The target was the 3-hydroxyacyl-[acyl-carrier-protein] dehydratase FabZ from Eubacteriales.

Target sequence: MISFDEIQSILKQKSPFIFVDRVIEHEKGKRIVSIKNVTGSEMFSSFHFPDNSVYPGIFIIESIAQTASILCSLAYENEPSNQQVQFLALGGMKRVNFYKPVRPGDTMRIEIEAVKLYQQMAIVKACVKVDDALIVEGQLTFGAVKNE

Starting antibody Fv, numbered sequentially along each chain: VH: QVQLVQSGAEVKKPGSSVKVSCKASGGTILEFYLSWVRQAPGQGLEWMGWILSISGLTNYAQKFQGRVIITADESSNTAYMELNSLKSEDTAVYYCAKIEFFKDPSGDDYYYRVLDIWGQGTMVTVSS VL: DIVLTQTPLSLPVSLGDQASISCRSSQSLDDEFFNSPPHWYLQKPGQSPKLLIYKVSNRFSGVPDRFSGSGSGTDFTLKISRVEAEDLGVYFCSQIGFILPITFGAGTKLELK

A model of the two together, with the target as the first chain:
């Protein structure tokens, strides 16, 4: 539904810092589903870990944050005052659990449901799956990065 | 456990720039937010900004916007804070500090941000 | 910006005394959406600050049980039941907001009479 090239136009992050490959489902202001393919050529493979490649949890959280950022940006795309909602930083987590590792060759399905959605803040329920197996779930709070 | 080791003291002239380094060990700078905080002699703590190196995401305090640049180099596991257009009032100890998410053991499964590990500090003296 | 006002700024004590330090915020820190409950740091002479108490009342690993924190809303307190020589230094309260800058109180210097 939303291609990588379109995602690049929505996000302020630029390659190689884009952690979302495609959006496959979207309900404006309510929910979004994206995918991220995890490959052996990514930066983490050089350090995390020798002989046991595991996708770092903070990278999974960044995929969640960028998926939520797309949801926020699309929800407010027609508002004159929402031009500044471009980066979401993790502010807090509630009942966030990591159940299984993600490895090279895996495709993450990143499911985000809005709990509260503001122009400069998001509270979401997140669920990340690989081959229908639950990897991560919980509630995350993100704030827009600005300097005022 | 992560440790943060900073570069040595510097003496600078007004109008110049300083670049302080913060090298991590026992973990990678790619896995956490890193803040910079300064303390003028005999004064309190002043937050300058933070970086999350995996996304290039930075956030700067308004007072320093336009003068501070925070960067990270994953190959050397080192973050940097550069402060430009130095003035005598920029004389301070500069700290890097790791942002960590701690769970409240007595409540719901909430994780709260704290500055849990600090570097040893870098004295920067600005004098003519 | 959230302003944290610490009182007193200087607290002279004798060893064995009880000490109490106040931190008052310019707005409520109970809002879980902003995730800003205060934390306490101790900076001993010549050292970097070290985490003492997080989220109002939780002692960090290795912190003695003579330290306790309490409070809610805008009013928070750090207490030391029996001051020891190793407790001398400057105490800071802090909050870390999502949108707002990280802010610190001005510090309270715990020193011998």
């Amino acid at each position: 539904m939303i291609s990588f090239d379109e995602i690049q136009s929505i996000l302020k992050q630029k390659s190689p810092f884009i952690f979302v490959d495609r959006v496959i489902e979207h309900e404006k202001g309510k929910r979004i589903v994206s995918i991220k393919n995890v490959t052996g050529s990514e930066m983490f493979s050089s350090f995390h870990f020798p002989d046991n490649s595991v996708y770092p949890g903070i990278f999974i959280i960044e995929s969640i944050a960028q998926t939520a950022s797309i949801l926020c940006s699309l929800a407010y795309e027609n508002e004159p005052s929402n031009q500044q909602v471009q980066f979401l930083a993790l502010g807090g987590m509630k009942r966030v659990n990591f159940y299984k590792p993600v490895r090279p060759g895996d495709t993450m399905r990143i499911e985000i449901e809005a709990v509260k959605l503001y122009q400069q803040m998001a509270i979401v329920k997140a669920c990340v799956k690989v081959d229908d197996a639950l990897i991560v779930e919980g509630q995350l709070t993100f704030g827009a990065v600005k300097n005022e | 456990q992560v440790q943060l080791v900073q570069s040595g003291a510097e003496v600078k002239k007004p109008g110049s720039s300083v670049k302080v380094s913060c090298k991590a060990s026992g973990g990678t700078i790619l896995e956490f937010y890193l803040s910079w905080v300064r303390q003028a002699p005999g004064q309190g703590l002043e937050w300058m900004g933070w970086i999350l190196s995996i996304s290039g995401l930075t956030n700067y305090a308004q007072k320093f916007q336009g003068r501070v640049i925070i960067t990270a180099d994953e190959s050397s596991n080192t973050a940097y804070m550069e402060l430009n257009s130095l003035k005598s009032e920029d004389t301070a100890v500069y700290y890097c500090a790791k942002i960590e998410f701690f769970k409240d053991p007595s409540g719901d499964d909430y994780y709260y941000r704290v500055l849990d590990i600090w570097g040893q500090g870098t004295m920067v003296t600005v004098s003519s | 910006d959230i302003v944290l006002t610490q009182t007193p700024l200087s607290l002279p004590v004798s060893l064995g005394d009880q000490a109490s330090i106040s931190c008052r915020s310019s707005q409520s820190l109970d809002d879980e959406f902003f995730n800003s409950p205060p934390h306490w740091y101790l900076q001993k002479p010549g050292q970097s600050p070290k985490l003492l108490i997080y989220k109002v009342s939780n002692r960090f690993s290795g912190v003695p049980d003579r330290f306790s924190g309490s409070g809610s809303g805008t009013d928070f307190t750090l207490k030391i039941s029996r001051v020891e020589a190793e407790d001398l230094g400057v105490y800071f309260c802090s909050q870390i907001g999502f949108i707002l800058p990280i802010t610190f109180g001005a510090g309270t210097k715990l020193e011998l009479k």

All structures and binding outcomes were computational estimates, and none was measured.

## Mutant 1

The VH D108Y, VL F98Q mutant was set against the starting design, and its predicted binding was far inferior. No reliable binding mode emerged. VL Phe98, in CDR-L3, had rested on target strand residues Gly91, Met121, Thr141 and Phe142, a largely nonpolar surface that probably suited glutamine poorly. VH Asp108, in CDR-H3, had made no persistent contact, but its replacement may also have contributed.

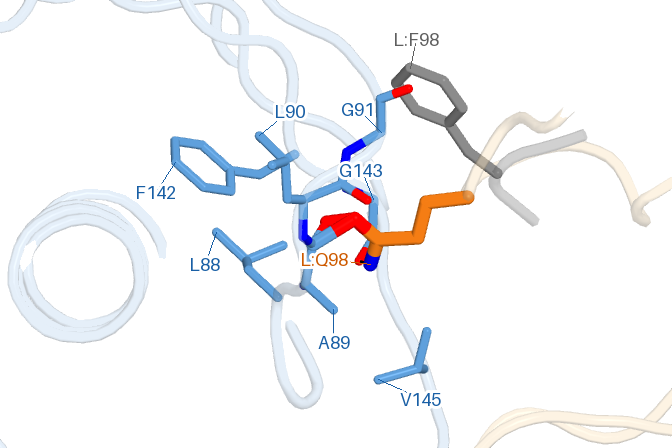
VL F98Q near target Gly91, Phe142 and Gly143, with the old side chain gray, the new one orange and target residues blue. Here and below, any dashes link polar atoms that lie close in one sampled model; a bond that most other predictions lack is treated as absent in the text.

## Mutant 2

With VH S55D and VL F34L, predicted recognition of the target was much poorer. The complex could not be modeled with confidence. VH Ser55, in CDR-H2, had lain against Glu62 on a target helix, where aspartate would be expected to meet charge repulsion. Shrinking VL Phe34, in CDR-L1, may also have weakened its contact with target Met121.

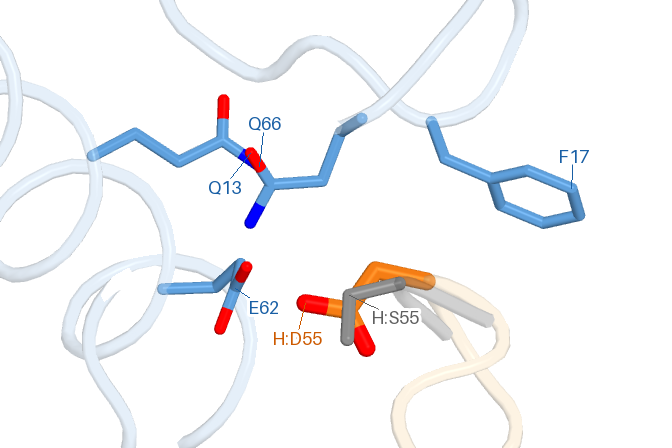
VH S55D near target Gln13, Phe17, Glu62 and Gln66.

## Mutant 3

For VH L57S with VL I99V, the computed verdict was strongly detrimental. The Fv found no dependable position on the target. VH Leu57, in CDR-H2, had covered target Phe87, Ala89 and Val145, a hydrophobic patch that a small, polar serine would probably leave unfilled. VL Ile99, in CDR-L3, had only grazed target Gln120 and seemed the less likely cause.

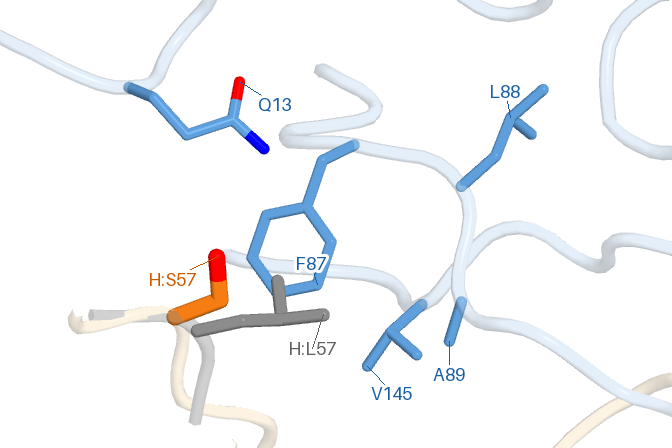
VH L57S near target Phe87, Ala89 and Val145.

## Mutant 4

With VH E31V and VH T58Y, predicted binding deteriorated relative to the starting design, still the best design so far. In CDR-H1, VH Glu31 had hydrogen-bonded to target His48, whereas valine met target Pro56, Ile58 and Phe59. In CDR-H2, VH Thr58 had brushed target Val145, whereas tyrosine lay against target Asn147 and hydrogen-bonded to the Glu148 backbone. The VH Gly56 backbone also bonded to target Asn147. However, VH Ile54 lost target Ile58 and Glu62, suggesting that the new contacts came at the expense of its seat on the helix.

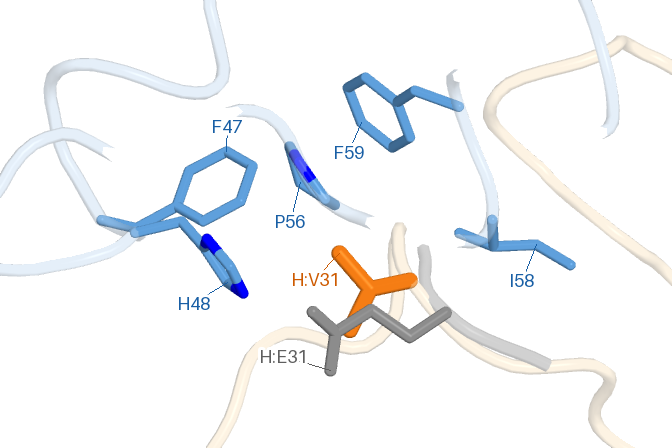
VH E31V near target His48, Pro56, Ile58 and Phe59.

## Mutant 5

Computationally, the binder carrying VH T28S and VL F98L bound favorably compared with the best design so far. Both substitutions were carried forward. VH Ser28, in CDR-H1, touched target Phe47 as threonine had. VL Leu98 kept target Met121, Thr141 and Phe142 and exchanged Gly91 for Gly143. VH Arg113 gained a hydrogen bond to the target Gly91 backbone and VH Gln65 reached target Glu148, while VH Glu31 lost its bond to target His48. Leucine may have preserved the hydrophobic fit while leaving room for the arginine, although neither substitution was tested alone.

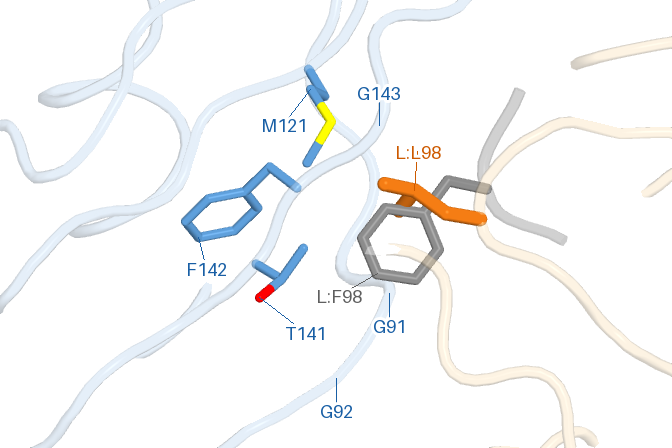
VL F98L near target Gly91, Met121, Thr141, Phe142 and Gly143.

## Mutant 6

Modeling suggested that, upon VH S28N and VH Y111F, the binder lost much of its affinity. VH Asn28 still touched target Phe47, and VH Phe111, in CDR-H3, retained the tyrosine's packing and backbone hydrogen bond with target Met93. The losses lay elsewhere: VH Leu57 left target Val145, VH Thr58 lost a hydrogen bond to target Asn147, and VH Gln65 left target Glu148. The contacts at the substituted positions did not explain the result.

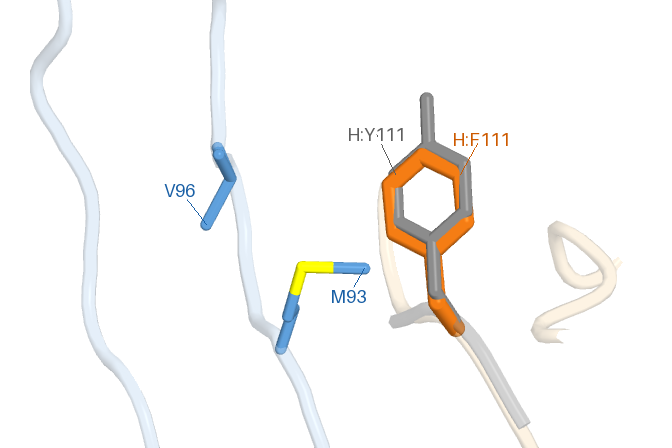
VH Y111F near target Met93 and Val96.

## Mutant 7

Set against the best design so far, the VH I54V, VH Y110E mutant was inferior in predicted binding. In CDR-H2, VH Ile54 had reached target Phe19, Ile58, Phe59 and Glu62, but the shorter valine kept only the phenylalanines. In CDR-H3, VH Tyr110 had spanned target Gly92, Met93 and Lys94, whereas glutamate touched only Lys94, forming a salt bridge. VH Arg113 also lost its bond to target Gly91. The charge pair apparently did not make up for the reduced packing.

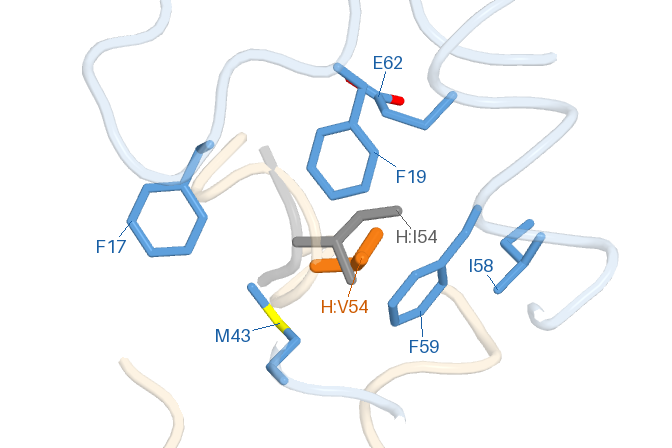
VH I54V near target Phe19, Ile58, Phe59 and Glu62.

## Mutant 8

In the VH S55A, VH D108N mutant, computed recognition of the target was far poorer. No credible complex was obtained. Alanine removed the hydroxyl of VH Ser55 beside target Glu62, and asparagine removed the charge of VH Asp108, which had no lasting target contact. The earlier contacts offered little explanation. Both mutants that replaced VH Asp108 had lost a defined binding mode, hinting at an indirect role such as shaping CDR-H3, but each carried another substitution.

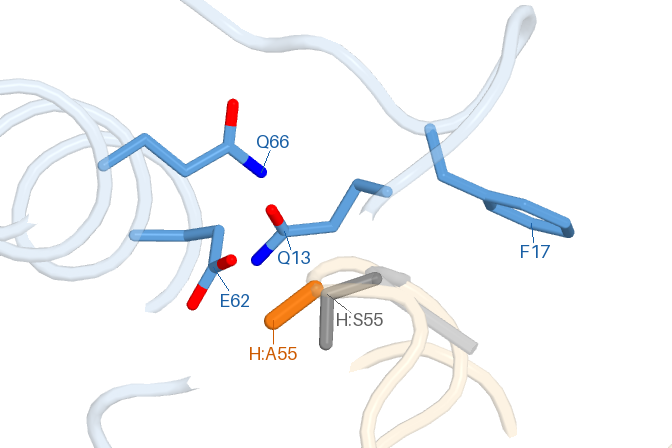
VH S55A, laid onto the earlier design's pose, near target Gln13, Phe17, Glu62 and Gln66.

## Mutant 9

The predicted verdict on VH N59Y with the reversion VL L98F was detrimental. In CDR-H2, VH Asn59 had touched target Val145 and hydrogen-bonded to the Lys146 backbone; tyrosine kept only the packing. VL Phe98 added target Gly91 to the leucine's contacts, and VH Glu31 met target Ile58. Meanwhile, VH Gln65 left target Glu148, and VH Tyr110 left target Gly92 and Met93. These losses and the missing hydrogen bond plausibly outweighed the added contacts.

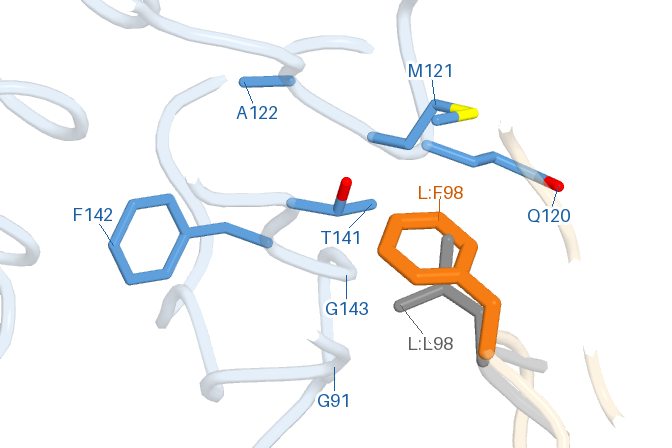
VL L98F near target Gly91, Met121, Thr141, Phe142 and Gly143.

## Mutant 10

With VH N59W and VH Y110L, modeled binding deteriorated sharply versus the best design so far. VH Trp59, like tyrosine, touched target Val145 without bonding to Lys146. VH Leu110 retained target Lys94 but not Gly92 or Met93. VH Leu57 traded target Ala89 and Val145 for Gln13, and VH Thr58 lost its bond to target Asn147. New contacts of VL Leu98 with target Gly91 and VL Leu100 with target Val145 did not compensate. The pattern suggested that VH position 59 needed a compact polar group and VH position 110 a broad ring.

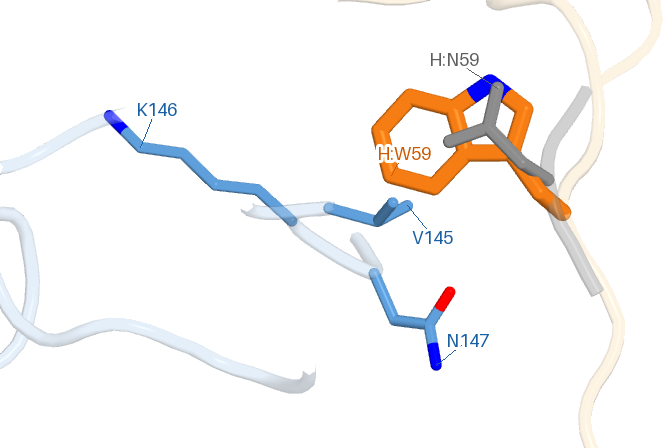
VH N59W near target Val145, Lys146 and Asn147.

## Mutant 11

Computationally, the binder carrying VH Y33W and VH S55Y bound very unfavorably compared with the best design so far. Its placement on the target was unresolved. VH Tyr33, in CDR-H1, had rested on target Ala89 and hydrogen-bonded to the Leu90 backbone, an arrangement that the larger tryptophan, lacking a hydroxyl, might not reproduce. Tyrosine in place of VH Ser55 may have crowded the helix at target Glu62. Either could have accounted for the loss.

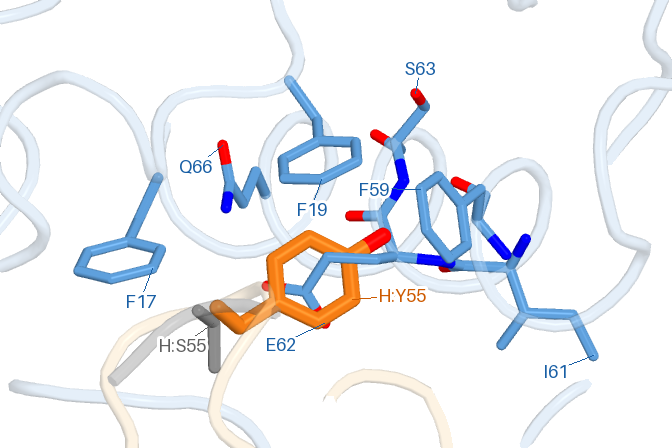
VH S55Y, laid onto the earlier design's pose, near target Phe59, Glu62 and Gln66.

## Mutant 12

Modeling suggested that, upon VH L57R and VH Y110N, the binder lost considerable affinity. VH Arg57 kept target Phe87, formed a salt bridge with Glu62 and hydrogen-bonded to the Leu88 backbone, but gave up the leucine's contacts with Ala89 and Val145. VH Asn110 held only target Lys94, as glutamate and leucine had, and VH Thr58 lost its bond to target Asn147. The new polar interactions seemed a poor exchange for the packing surrendered at both sites.

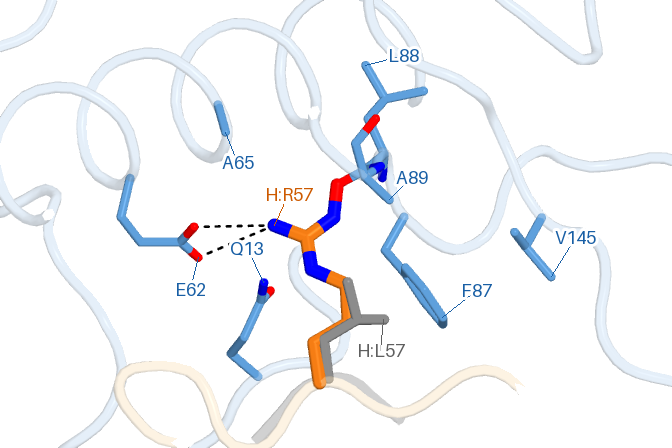
VH L57R near target Glu62, Phe87, Leu88, Ala89 and Val145.

## Mutant 13

When the VH S55A, VL F33Y mutant was set against the best design so far, its predicted binding was superior. Both substitutions were carried forward. VH Ala55 lay against target Glu62 as serine had, and VL Tyr33, in CDR-L1, kept the phenylalanine's contact with target Ile123. Target Asn147 gained a hydrogen bond from the VH Gly56 backbone and a contact with VH Leu57. CDR-H2 may therefore have settled more closely, although the gain could not be assigned to either substitution. Because alanine was accommodated here, VH D108N became the likelier cause of the loss in mutant 8.

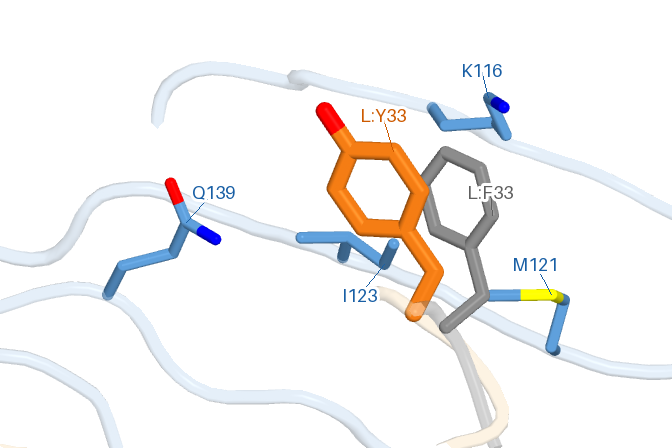
VL F33Y near target Lys116, Met121, Ile123 and Gln139.

## Mutant 14

In the VH L57R, VL I99V mutant, predicted recognition of the target was much poorer. VH Arg57 again engaged target Glu62, Phe87 and the Leu88 backbone, but lost Val145 and Asn147. The VH Gly56 bond to target Asn147 disappeared. VH Tyr33 lost target Ala89 and the Leu90 backbone, to which VH Arg113 bonded instead. Neither isoleucine nor valine at VL position 99 held a steady contact, which pointed to VH Arg57 as the probable source of the disruption.

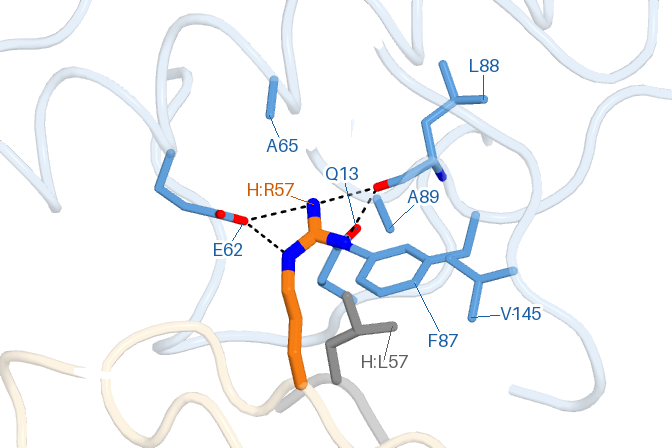
VH L57R near target Glu62, Phe87, Leu88 and Val145.

## Mutant 15

For VH E31G with VH L57R, the computed verdict was strongly detrimental. VH Glu31 had only skimmed target His48 and Ile58, and glycine made no stable contact. VH Arg57 bonded to target Glu62 and the Leu88 backbone but retained none of the leucine's packing. VH Tyr33 and VH Gly56 lost the same contacts as in mutant 14, while VH Arg113 bonded to the target Leu90 backbone and VL Leu98 reached target Gly91. The recurring loss with different partner substitutions suggested that arginine suited this hydrophobic site poorly despite its salt bridge.

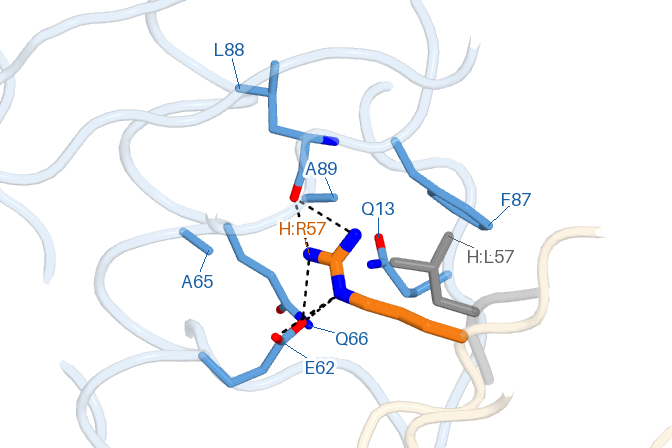
VH L57R near target Glu62, Phe87 and Leu88.

## Final design and target preferences

The best design overall was mutant 13, carrying VH T28S, VH S55A, VL F33Y and VL F98L. It had a confidently modeled interface and was predicted to bind far better than the starting design.

Final sequence: VH: QVQLVQSGAEVKKPGSSVKVSCKASGGSILEFYLSWVRQAPGQGLEWMGWILSIAGLTNYAQKFQGRVIITADESSNTAYMELNSLKSEDTAVYYCAKIEFFKDPSGDDYYYRVLDIWGQGTMVTVSS VL: DIVLTQTPLSLPVSLGDQASISCRSSQSLDDEYFNSPPHWYLQKPGQSPKLLIYKVSNRFSGVPDRFSGSGSGTDFTLKISRVEAEDLGVYFCSQIGLILPITFGAGTKLELK

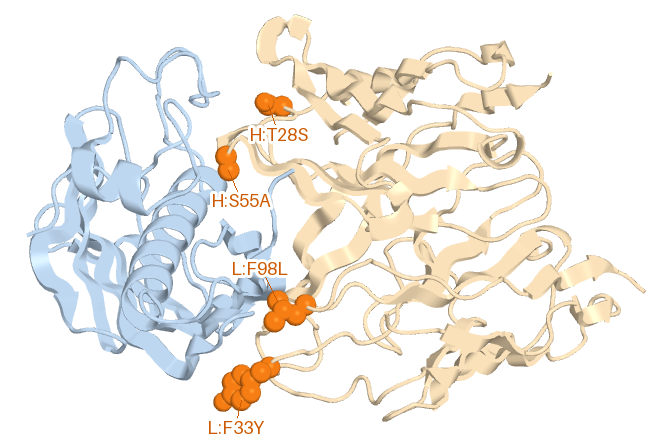
The whole final complex, with the target pale blue, the binder pale orange and side chains that differ from the start as orange spheres.

Because substitutions came in pairs, preferences at single positions remained inferences. In CDR-H2, the predictions favored a full-length isoleucine at VH 54 against target Ile58, Phe59 and Glu62, a small neutral residue at VH 55, and a hydrophobic leucine at VH 57 over target Phe87 and Val145. The VH Gly56 backbone and the compact polar VH Thr58 and Asn59 supplied hydrogen bonds to target Lys146 and Asn147.

Along the target segment from Ala89 to Arg95, the predictions favored keeping tyrosines at VH 33, 110 and 111, with VH Asp109 and Tyr111 pairing backbone to backbone with target Arg95 and Met93. On the neighboring strands, they favored leucine at VL 98 over target Met121 and Thr141 to Gly143, with aromatic residues at VL 33 and 34 against target Ile123 and Met121.

The predictions disfavored acidic or bulky residues at VH 55, serine or arginine at VH 57, large rings at VH 58 and 59, glutamine at VL 98 and, more tentatively, replacement of VH Asp108. Above all, they favored preserving close packing and backbone hydrogen bonds over trading them for new salt bridges.